User: Here is the target, a DUF6916 domain-containing protein from Xanthomonadales: MNIAIHEISADTFANLGDGTIDIARADGSRLSLRLHGVSPLGAHGPRPVPPFSAILIAPDGTQLAQGVYALEHPTLGQLELFLVPIAPKDGQPAYEIVFN

And the starting antibody Fv: VH: EVQLVESGGGLVQPGGSLRLSCAASGFGDGIYLDSWVRQAPGKGLEWVASINEQFGYTDYADSVKGRFTISADTSKNTAYLQMNSLRAEDTAVYYCARLELSIQAITLWGQGTLVTVSS VL: DIQMTQSPSSLSASVGDRVTITCRASQDVYNYLAWYQQKPGKAPKLLIYSASTLQSGVPSRFSGSGSGTDFTLTISSLQPEDFATYYCQQSFYVRLTFGQGTKVEIK

Predicted starting complex, target first:
């Protein structure tokens, strides 16, 4: 079951069960990301839901560049989302997904 | 195979506006960022803005944030840069560029369009 | 933003010389480093991506090396068509940044 990207809201990420979502890589490996938080981005964007960002914490040593990644969660299914690296949080690699 | 062609440059007074267009002449596969990179006369390359409309991502250099807006029309295979409140320091050749995410490098550059901001 | 610093800003060399240009990033960009060549009045052209991988059609006299914060572009035997300005550029972060350029001139 896959949620449509235009239907994703801040509540979608706030309601992840154990607060994690995985990147499934082409080699079959998985990278588990932990939700750090969600933040409003202010005024209206082109989507029907308010714009927001989600901050995800990756395992130590993660070196993912900006890009589109396949994310998987038991409740949400499979999503292709654009991740960007940001400054580390508490010394851990951190990534942002922006939904405008 | 795919070519990028800029248009819309010209002479404008300070405080004026211009809209640049970047038309892609062919159909390409893969995922990319549409970007604008400018080069002031005799100076180096400066990134201005990037967009991936499919995933709702935009970002801007601090020097243009609040004044410039990047957008894209995928049905026309065209990206745009709306430039408002232009200043003399915005004078440059503006290149459109496509960054291929699979290699994290710009593989396509347009020919450039000159924007001159002068009284 | 990440600062990219090239050295030297310019150099003069003869055909056949070995030329080395360096690029330093203010933060770790791993291997996400590209090199571009630009001739006067023309758009830049991609030479090398991922620090060391040659773009298709680029002569083998060009090579790149380095990782992390320190990178090098080498032209093993300079040719007349190699007199140009060279730029490094990081692409680990979305806010792309370029080095200030290195102009290679005929001696």
């Amino acid at each position: 079951m896959n949620i449509a990207i235009h239907e994703i809201s801040a509540d979608t990420f706030a309601n992840l069960g154990d607060g994690t979502i995985d990147i499934a890589r082409a080699d079959g490996s998985r990278l588990s990301l932990r939700l750090h938080g969600v933040s409003p981005l202010g005024a209206h964007g082109p989507r029907p839901v308010p714009p927001f960002s989600a901050i995800l914490i990756a395992p130590d040593g993660t070196q993912l560049a900006q890009g589109v990644y396949a994310l998987e969660h038991p409740t949400l299914g499979q999503l292709e989302l654009f991740l960007v690296p940001i400054a580390p949080k508490d010394g851990q690699p951190a990534y942002e997904i922006v939904f405008n | 195979e795919v070519q990028l062609v800029e248009s819309g440059g010209g002479l404008v007074q300070p405080g004026g506006s211009l809209r640049l267009s970047c038309a892609a002449s062919g159909f390409g596969d893969g995922i990319y960022l549409d970007s604008w990179v400018r080069q002031a006369p005799g100076k180096g390359l400066e990134w201005v803005a990037s967009i991936n409309e499919q995933f709702g991502y935009t970002d801007y250099a601090d020097s243009v944030k609040g004044r410039f807006t990047i957008s894209a029309d995928t049905s026309k295979n065209t990206a745009y840069l709306q430039m408002n409140s232009l200043r003399a320091e915005d004078t440059a050749v503006y290149y459109c560029a496509r960054l291929e995410l699979s290699i994290q490098a710009i593989t396509l550059w347009g020919q450039g369009t000159l924007v001159t901001v002068s009284s | 933003d990440i600062q990219m610093t090239q050295s030297p800003s310019s150099l003069s060399a003869s055909v056949g010389d070995r030329v080395t240009i360096t690029c330093r990033a203010s933060q770790d960009v791993y291997n996400y480093l590209a090199w571009y060549q630009q001739k006067p009045g023309k758009a830049p052209k991609l030479l090398i991506y991922s620090a060391s991988t040659l773009q298709s059609g680029v002569p083998s006299r060009f090579s790149g090396s380095g990782s992390g914060t320190d990178f090098t572009l080498t032209i093993s035997s300079l040719q007349p068509e190699d007199f140009a300005t060279y730029y490094c550029q990081q692409s680990f972060y979305v806010r792309l940044t370029f080095g200030q350029g290195t102009k290679v001139e005929i001696k």

Where do they meet?

Expert: Heavy-chain loops cover a mostly hydrophobic patch around target V68, F82 and V84, while light-chain loops meet target Q63 to Q66 and P85. Numbering is sequential along each chain. All structures and binding outcomes here are computed, not measured.

User: With this as the reference, if we make heavy-chain F55D and Y57I with light-chain Y93L, do we lose predicted affinity?

Expert: Yes, it falls. Heavy-chain F55 lies against target V68, E80, L81 and F82, heavy-chain Y57 against F82, V84 and V98, and light-chain Y93 against P85. The variant has no reliable pose, but aspartate plausibly suits that greasy, partly acidic surface poorly.

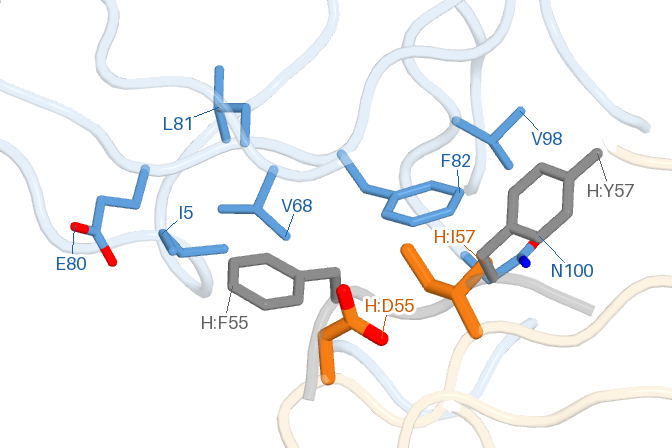
Heavy-chain F55D and Y57I overlaid on the reference pose near target V68 and F82, with old side chains gray, new ones orange and target residues blue. Only one of the repeated predictions is pictured each time, with dashes for its possible hydrogen bonds; the text counts only contacts that most of the models share.

User: How does predicted binding shift, if at all, with heavy-chain I31Y plus light-chain F92Y and Y93D?

Expert: It shifts downward. In the reference, heavy-chain I31 touches target V68, and light-chain F92 rests on Q63, L64, A65 and P85. The variant's placement is uncertain, so contacts cannot explain the drop.

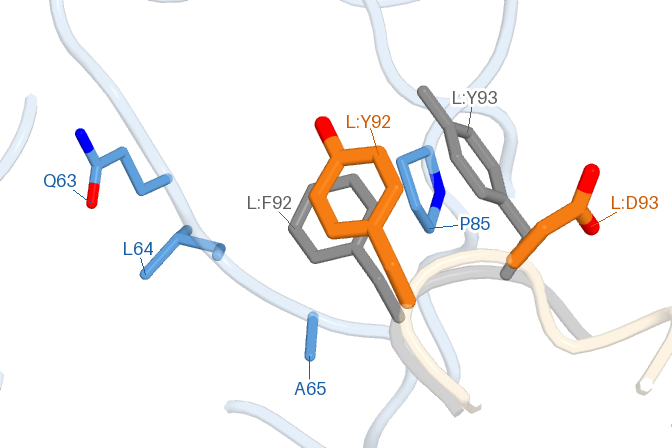
Light-chain F92Y and Y93D overlaid on the reference pose near target L64 and P85.

User: Is the target predicted to be bound less tightly after heavy-chain F55L with light-chain Y32E and F92Y?

Expert: Yes, less tightly. No dependable pose emerges. Losing the rings of heavy-chain F55 and of light-chain Y32, which covers target A65, may cost hydrophobic contact.

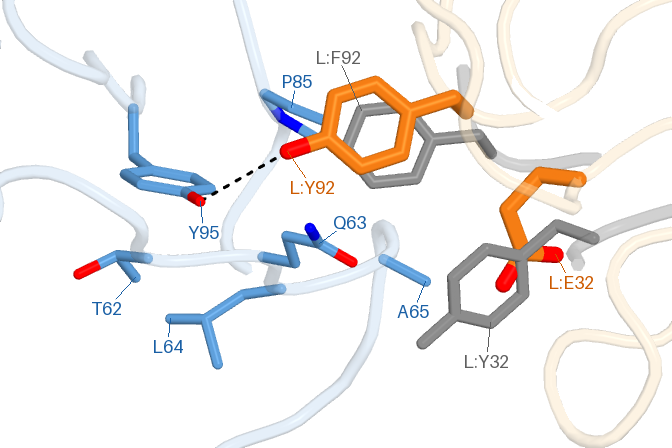
Light-chain F92Y and Y32E near target Q63 and A65.

User: If we make heavy-chain I31Y and light-chain Y93H, do we lose predicted affinity?

Expert: No, we gain a lot, and this becomes the reference. Heavy-chain Y31 keeps target V68 and reaches E80, adding packing and a hydrogen bond. Light-chain H93 still meets P85, while heavy-chain Q104 loses A65 and light-chain F92 loses Q63. The new bond is a plausible cause, though neither mutation is tested alone.

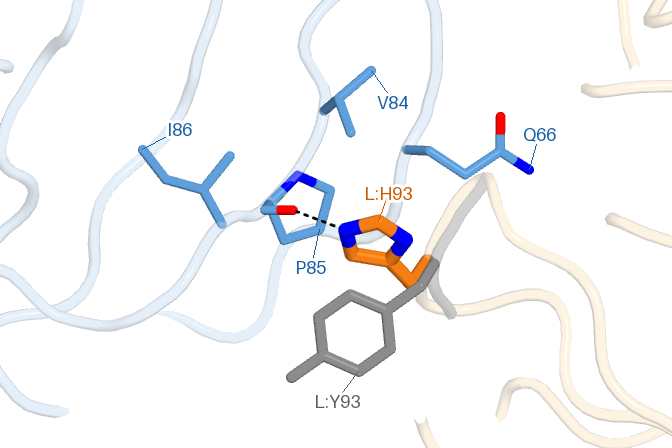
Light-chain Y93H near target V84 and P85.

User: Which way does predicted binding move with heavy-chain F55I plus light-chain Y30G and S91N?

Expert: Sharply downward. Heavy-chain 55 loses its ring, and glycine removes the light-chain side chain that leans on target Q63. Light-chain S91, whose backbone hydrogen-bonds to Q66, grows bulkier. Without a trustworthy pose, any of these could matter.

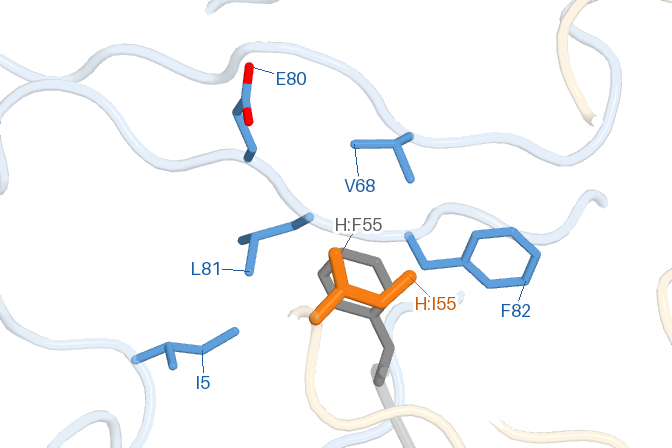
Heavy-chain F55I near target V68, L81 and F82.

User: Is the modelled hold weaker after light-chain Y30D and F92Y?

Expert: Yes, weaker. On the light chain, D30 only grazes target Q63, and Y32 loses the hydrogen bond it makes to that residue's backbone in the reference. Y92 gains contact with Q63 and D28 gains a hydrogen bond to it, apparently too little to compensate.

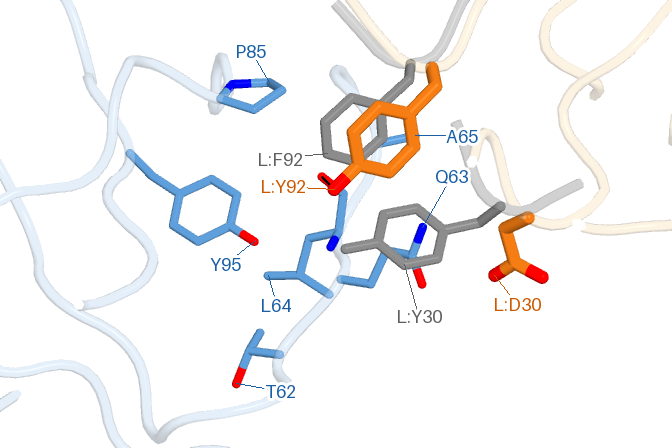
Light-chain F92Y and Y30D near target Q63 and L64.

User: Do heavy-chain F55R and light-chain Y32H and F92L cost predicted affinity?

Expert: Yes, a great deal, and the pose becomes unreliable. Large rings that cover target F82, A65 and P85 give way to charged or smaller side chains, probably leaving those nonpolar surfaces poorly matched.

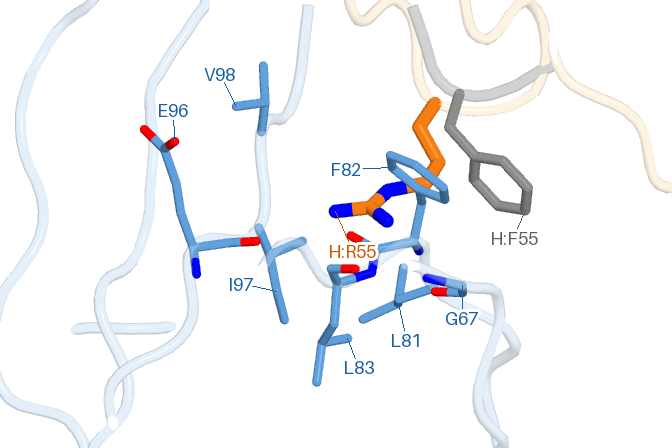
Heavy-chain F55R overlaid on the reference pose near target L81 and F82.

User: How does computed binding respond to heavy-chain Q104L with light-chain F92I and H93F?

Expert: It drops steeply. Heavy-chain Q104 hydrogen-bonds to both the backbone and side chain of target Q66, which leucine's side chain cannot do. Both light-chain mutations border P85. With no credible pose, their shares remain unclear.

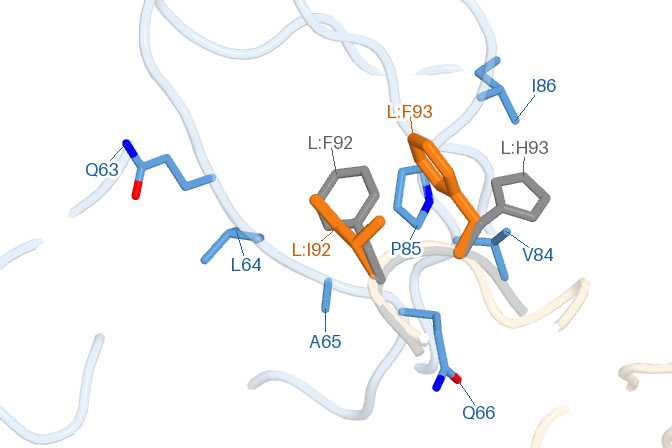
Light-chain F92I and H93F overlaid on the reference pose near target A65 and P85.

User: Should we expect looser binding after heavy-chain N52V and L101F with light-chain F92W?

Expert: No, tighter binding is predicted, and this is the new reference. Heavy-chain V52 settles against target F82, which asparagine only brushes. Heavy-chain F101 keeps F82 and spreads over Q66, G67 and V68, while light-chain W92 adds Q63. Together they likely bury more surface.

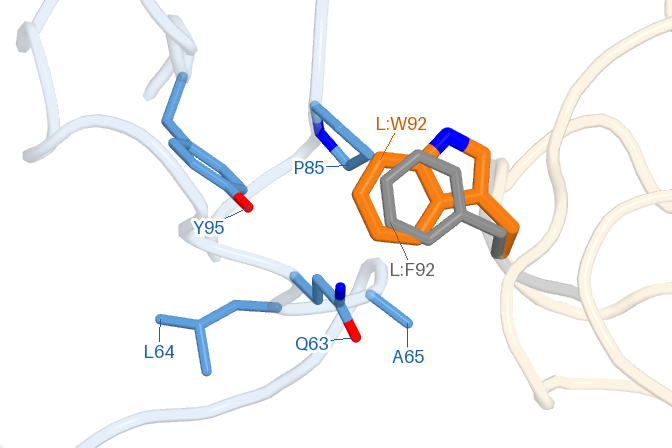
Light-chain F92W near target Q63, L64 and P85.

User: If we make heavy-chain V52L and light-chain W92Y, does predicted affinity suffer?

Expert: No, it is roughly kept, and the reference stays. Heavy-chain L52 meets target F82 as valine does. Light-chain Y92 gives up Q63 but retains L64, A65, P85 and the backbone hydrogen bond with Q66, while heavy-chain Q104 regains A65. These similar side chains seem to do similar work.

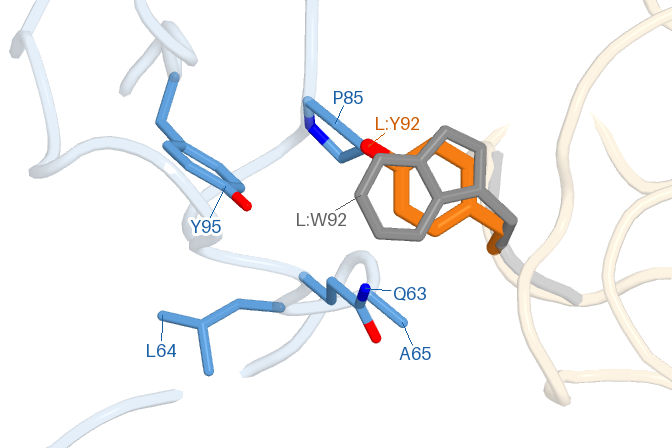
Light-chain W92Y near target Q63, A65 and P85.

User: How does predicted binding shift with light-chain W92Y and H93D?

Expert: It shifts upward, and both mutations are carried forward. Light-chain Y92 again lets go of target Q63. Light-chain H93 only skims Q66, V84 and P85, and D93 skims Q66 and P85, so contacts do not explain the gain. Y92 and D93 also accompany heavy-chain Y31 in an earlier, poorer variant, suggesting that context matters.

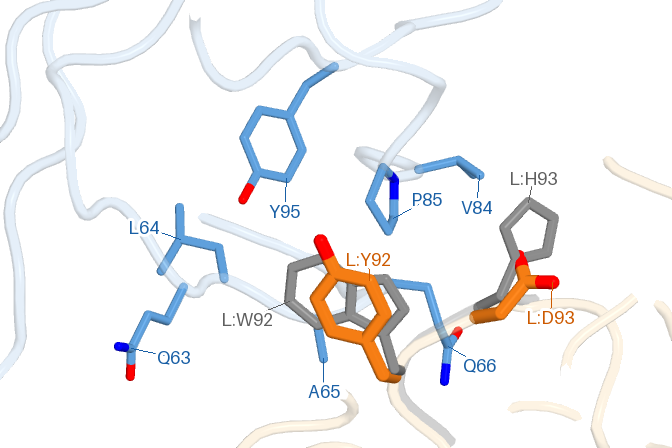
Light-chain W92Y and H93D near target Q66 and P85.

User: Is the target modelled as less tightly bound after light-chain Y92H and V94I?

Expert: Yes, less tightly. Light-chain H92 keeps the backbone bond with target Q66 but loses L64, and light-chain I94 keeps Q66 and F82 but loses V84. A smaller, more polar ring and a longer aliphatic side chain seem to fit less snugly.

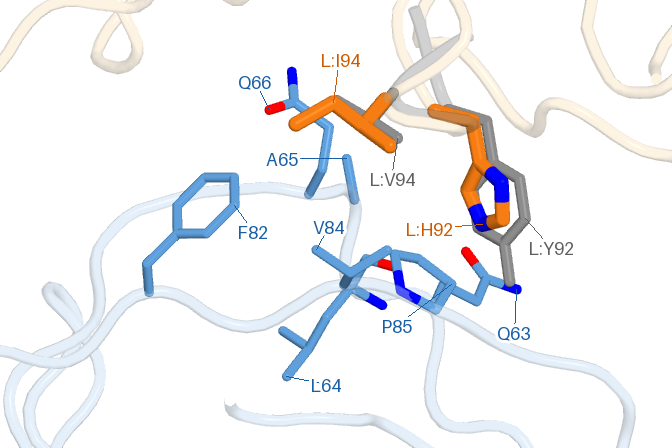
Light-chain Y92H and V94I near target L64, F82 and V84.

User: If we make light-chain Y32L and V94T, do we lose computed affinity?

Expert: Yes, heavily. On the light chain, L32 still touches target A65 but cannot hydrogen-bond to Q63's backbone, the more polar T94 retains only F82, and Y92 loses L64. Heavy-chain F101 loses V68, and heavy-chain Q104 loses its bond to Q66's side chain. A new bond from the light-chain D93 backbone to Q66 apparently cannot offset this.

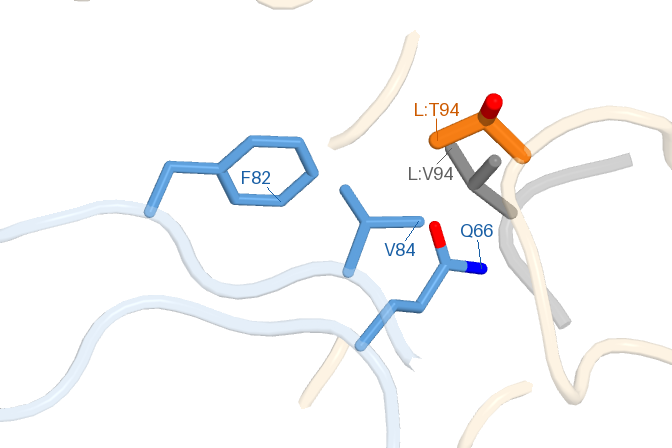
Light-chain V94T near target Q66, F82 and V84.

User: What happens to predicted binding with heavy-chain Y31R and F101Y plus light-chain V94M?

Expert: It declines. Heavy-chain R31 trades tyrosine's hydrogen bond and packing with target E80 for a salt bridge. Heavy-chain Y101 hydrogen-bonds to Q66 but leaves F82, and heavy-chain Q104 loses its bond to Q66's side chain. Light-chain M94 slips off Q66 and V84. The lost contacts probably outweigh the new polar ones.

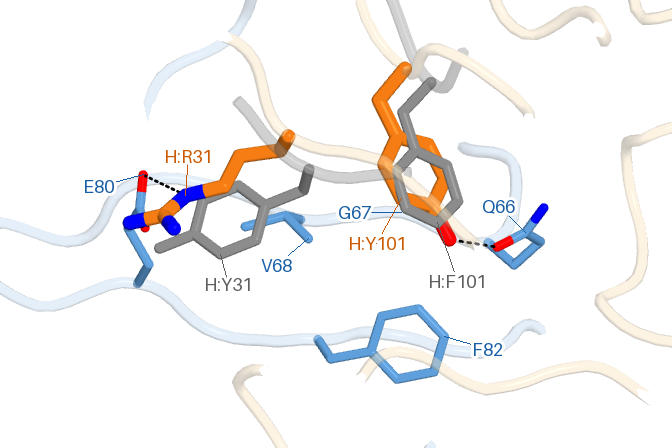
Heavy-chain F101Y and Y31R near target Q66, E80 and F82.

User: Is the predicted grip looser after heavy-chain L33I, G56M and L99H?

Expert: No, tighter, and these mutations are kept. Heavy-chain M56 preserves glycine's backbone hydrogen bond to target N100 and adds a flexible, nonpolar side chain against P46 and R47. Heavy-chain 33 and 99 only brush Q66 before and after, and heavy-chain F101 loses Q66. Methionine's reach is the likeliest explanation, though it is not isolated.

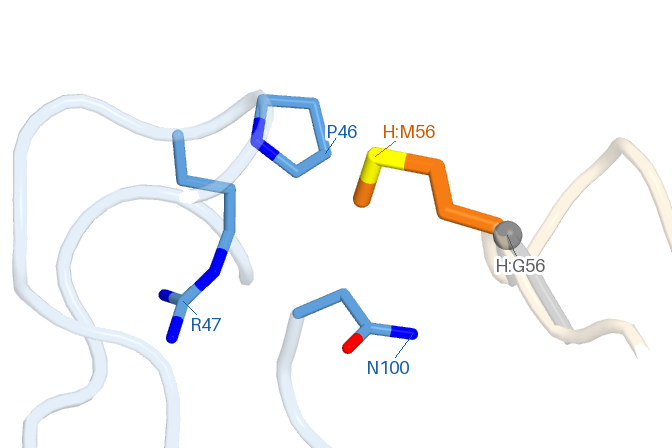
Heavy-chain G56M near target P46, R47 and N100.

User: Which design is best overall, and what does this target want?

Expert: The last variant, predicted to bind far better than the start: VH: EVQLVESGGGLVQPGGSLRLSCAASGFGDGYYIDSWVRQAPGKGLEWVASIVEQFMYTDYADSVKGRFTISADTSKNTAYLQMNSLRAEDTAVYYCARHEFSIQAITLWGQGTLVTVSS VL: DIQMTQSPSSLSASVGDRVTITCRASQDVYNYLAWYQQKPGKAPKLLIYSASTLQSGVPSRFSGSGSGTDFTLTISSLQPEDFATYYCQQSYDVRLTFGQGTKVEIK

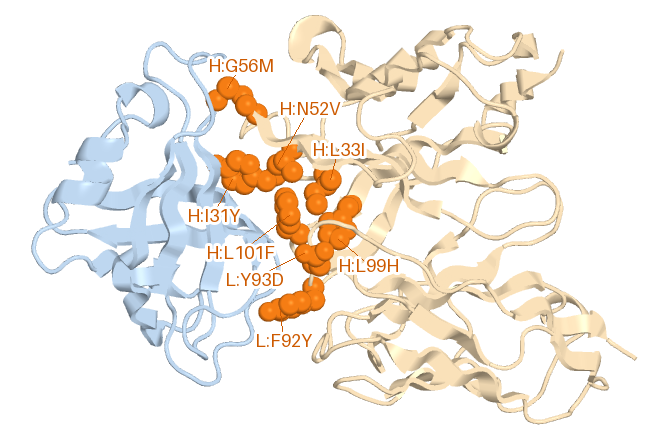
The final complex, with the target pale blue, the binder pale orange and side chains that differ from the start as orange spheres.

The predictions favor hydrophobic cover around target V68, F82 and V84, from aromatic heavy-chain F55, Y57 and F101 and compact heavy-chain V52 and light-chain V94. At the edges, they favor heavy-chain Y31 bonding to E80 and heavy-chain M56 reaching P46 and R47.

Target Q66 calls for hydrogen-bonding partners: heavy-chain Q104 and the backbones of light-chain 91 and 92. Light-chain tyrosines 30 and 32 suit Q63 and A65, while a large ring at light-chain 92 covers L64 and P85.

The predictions argue against replacing heavy-chain F55 or Q104 or light-chain Y30, Y32 or V94, shrinking light-chain 92, or trading packing for polar contacts, although each warning rests on combined mutations.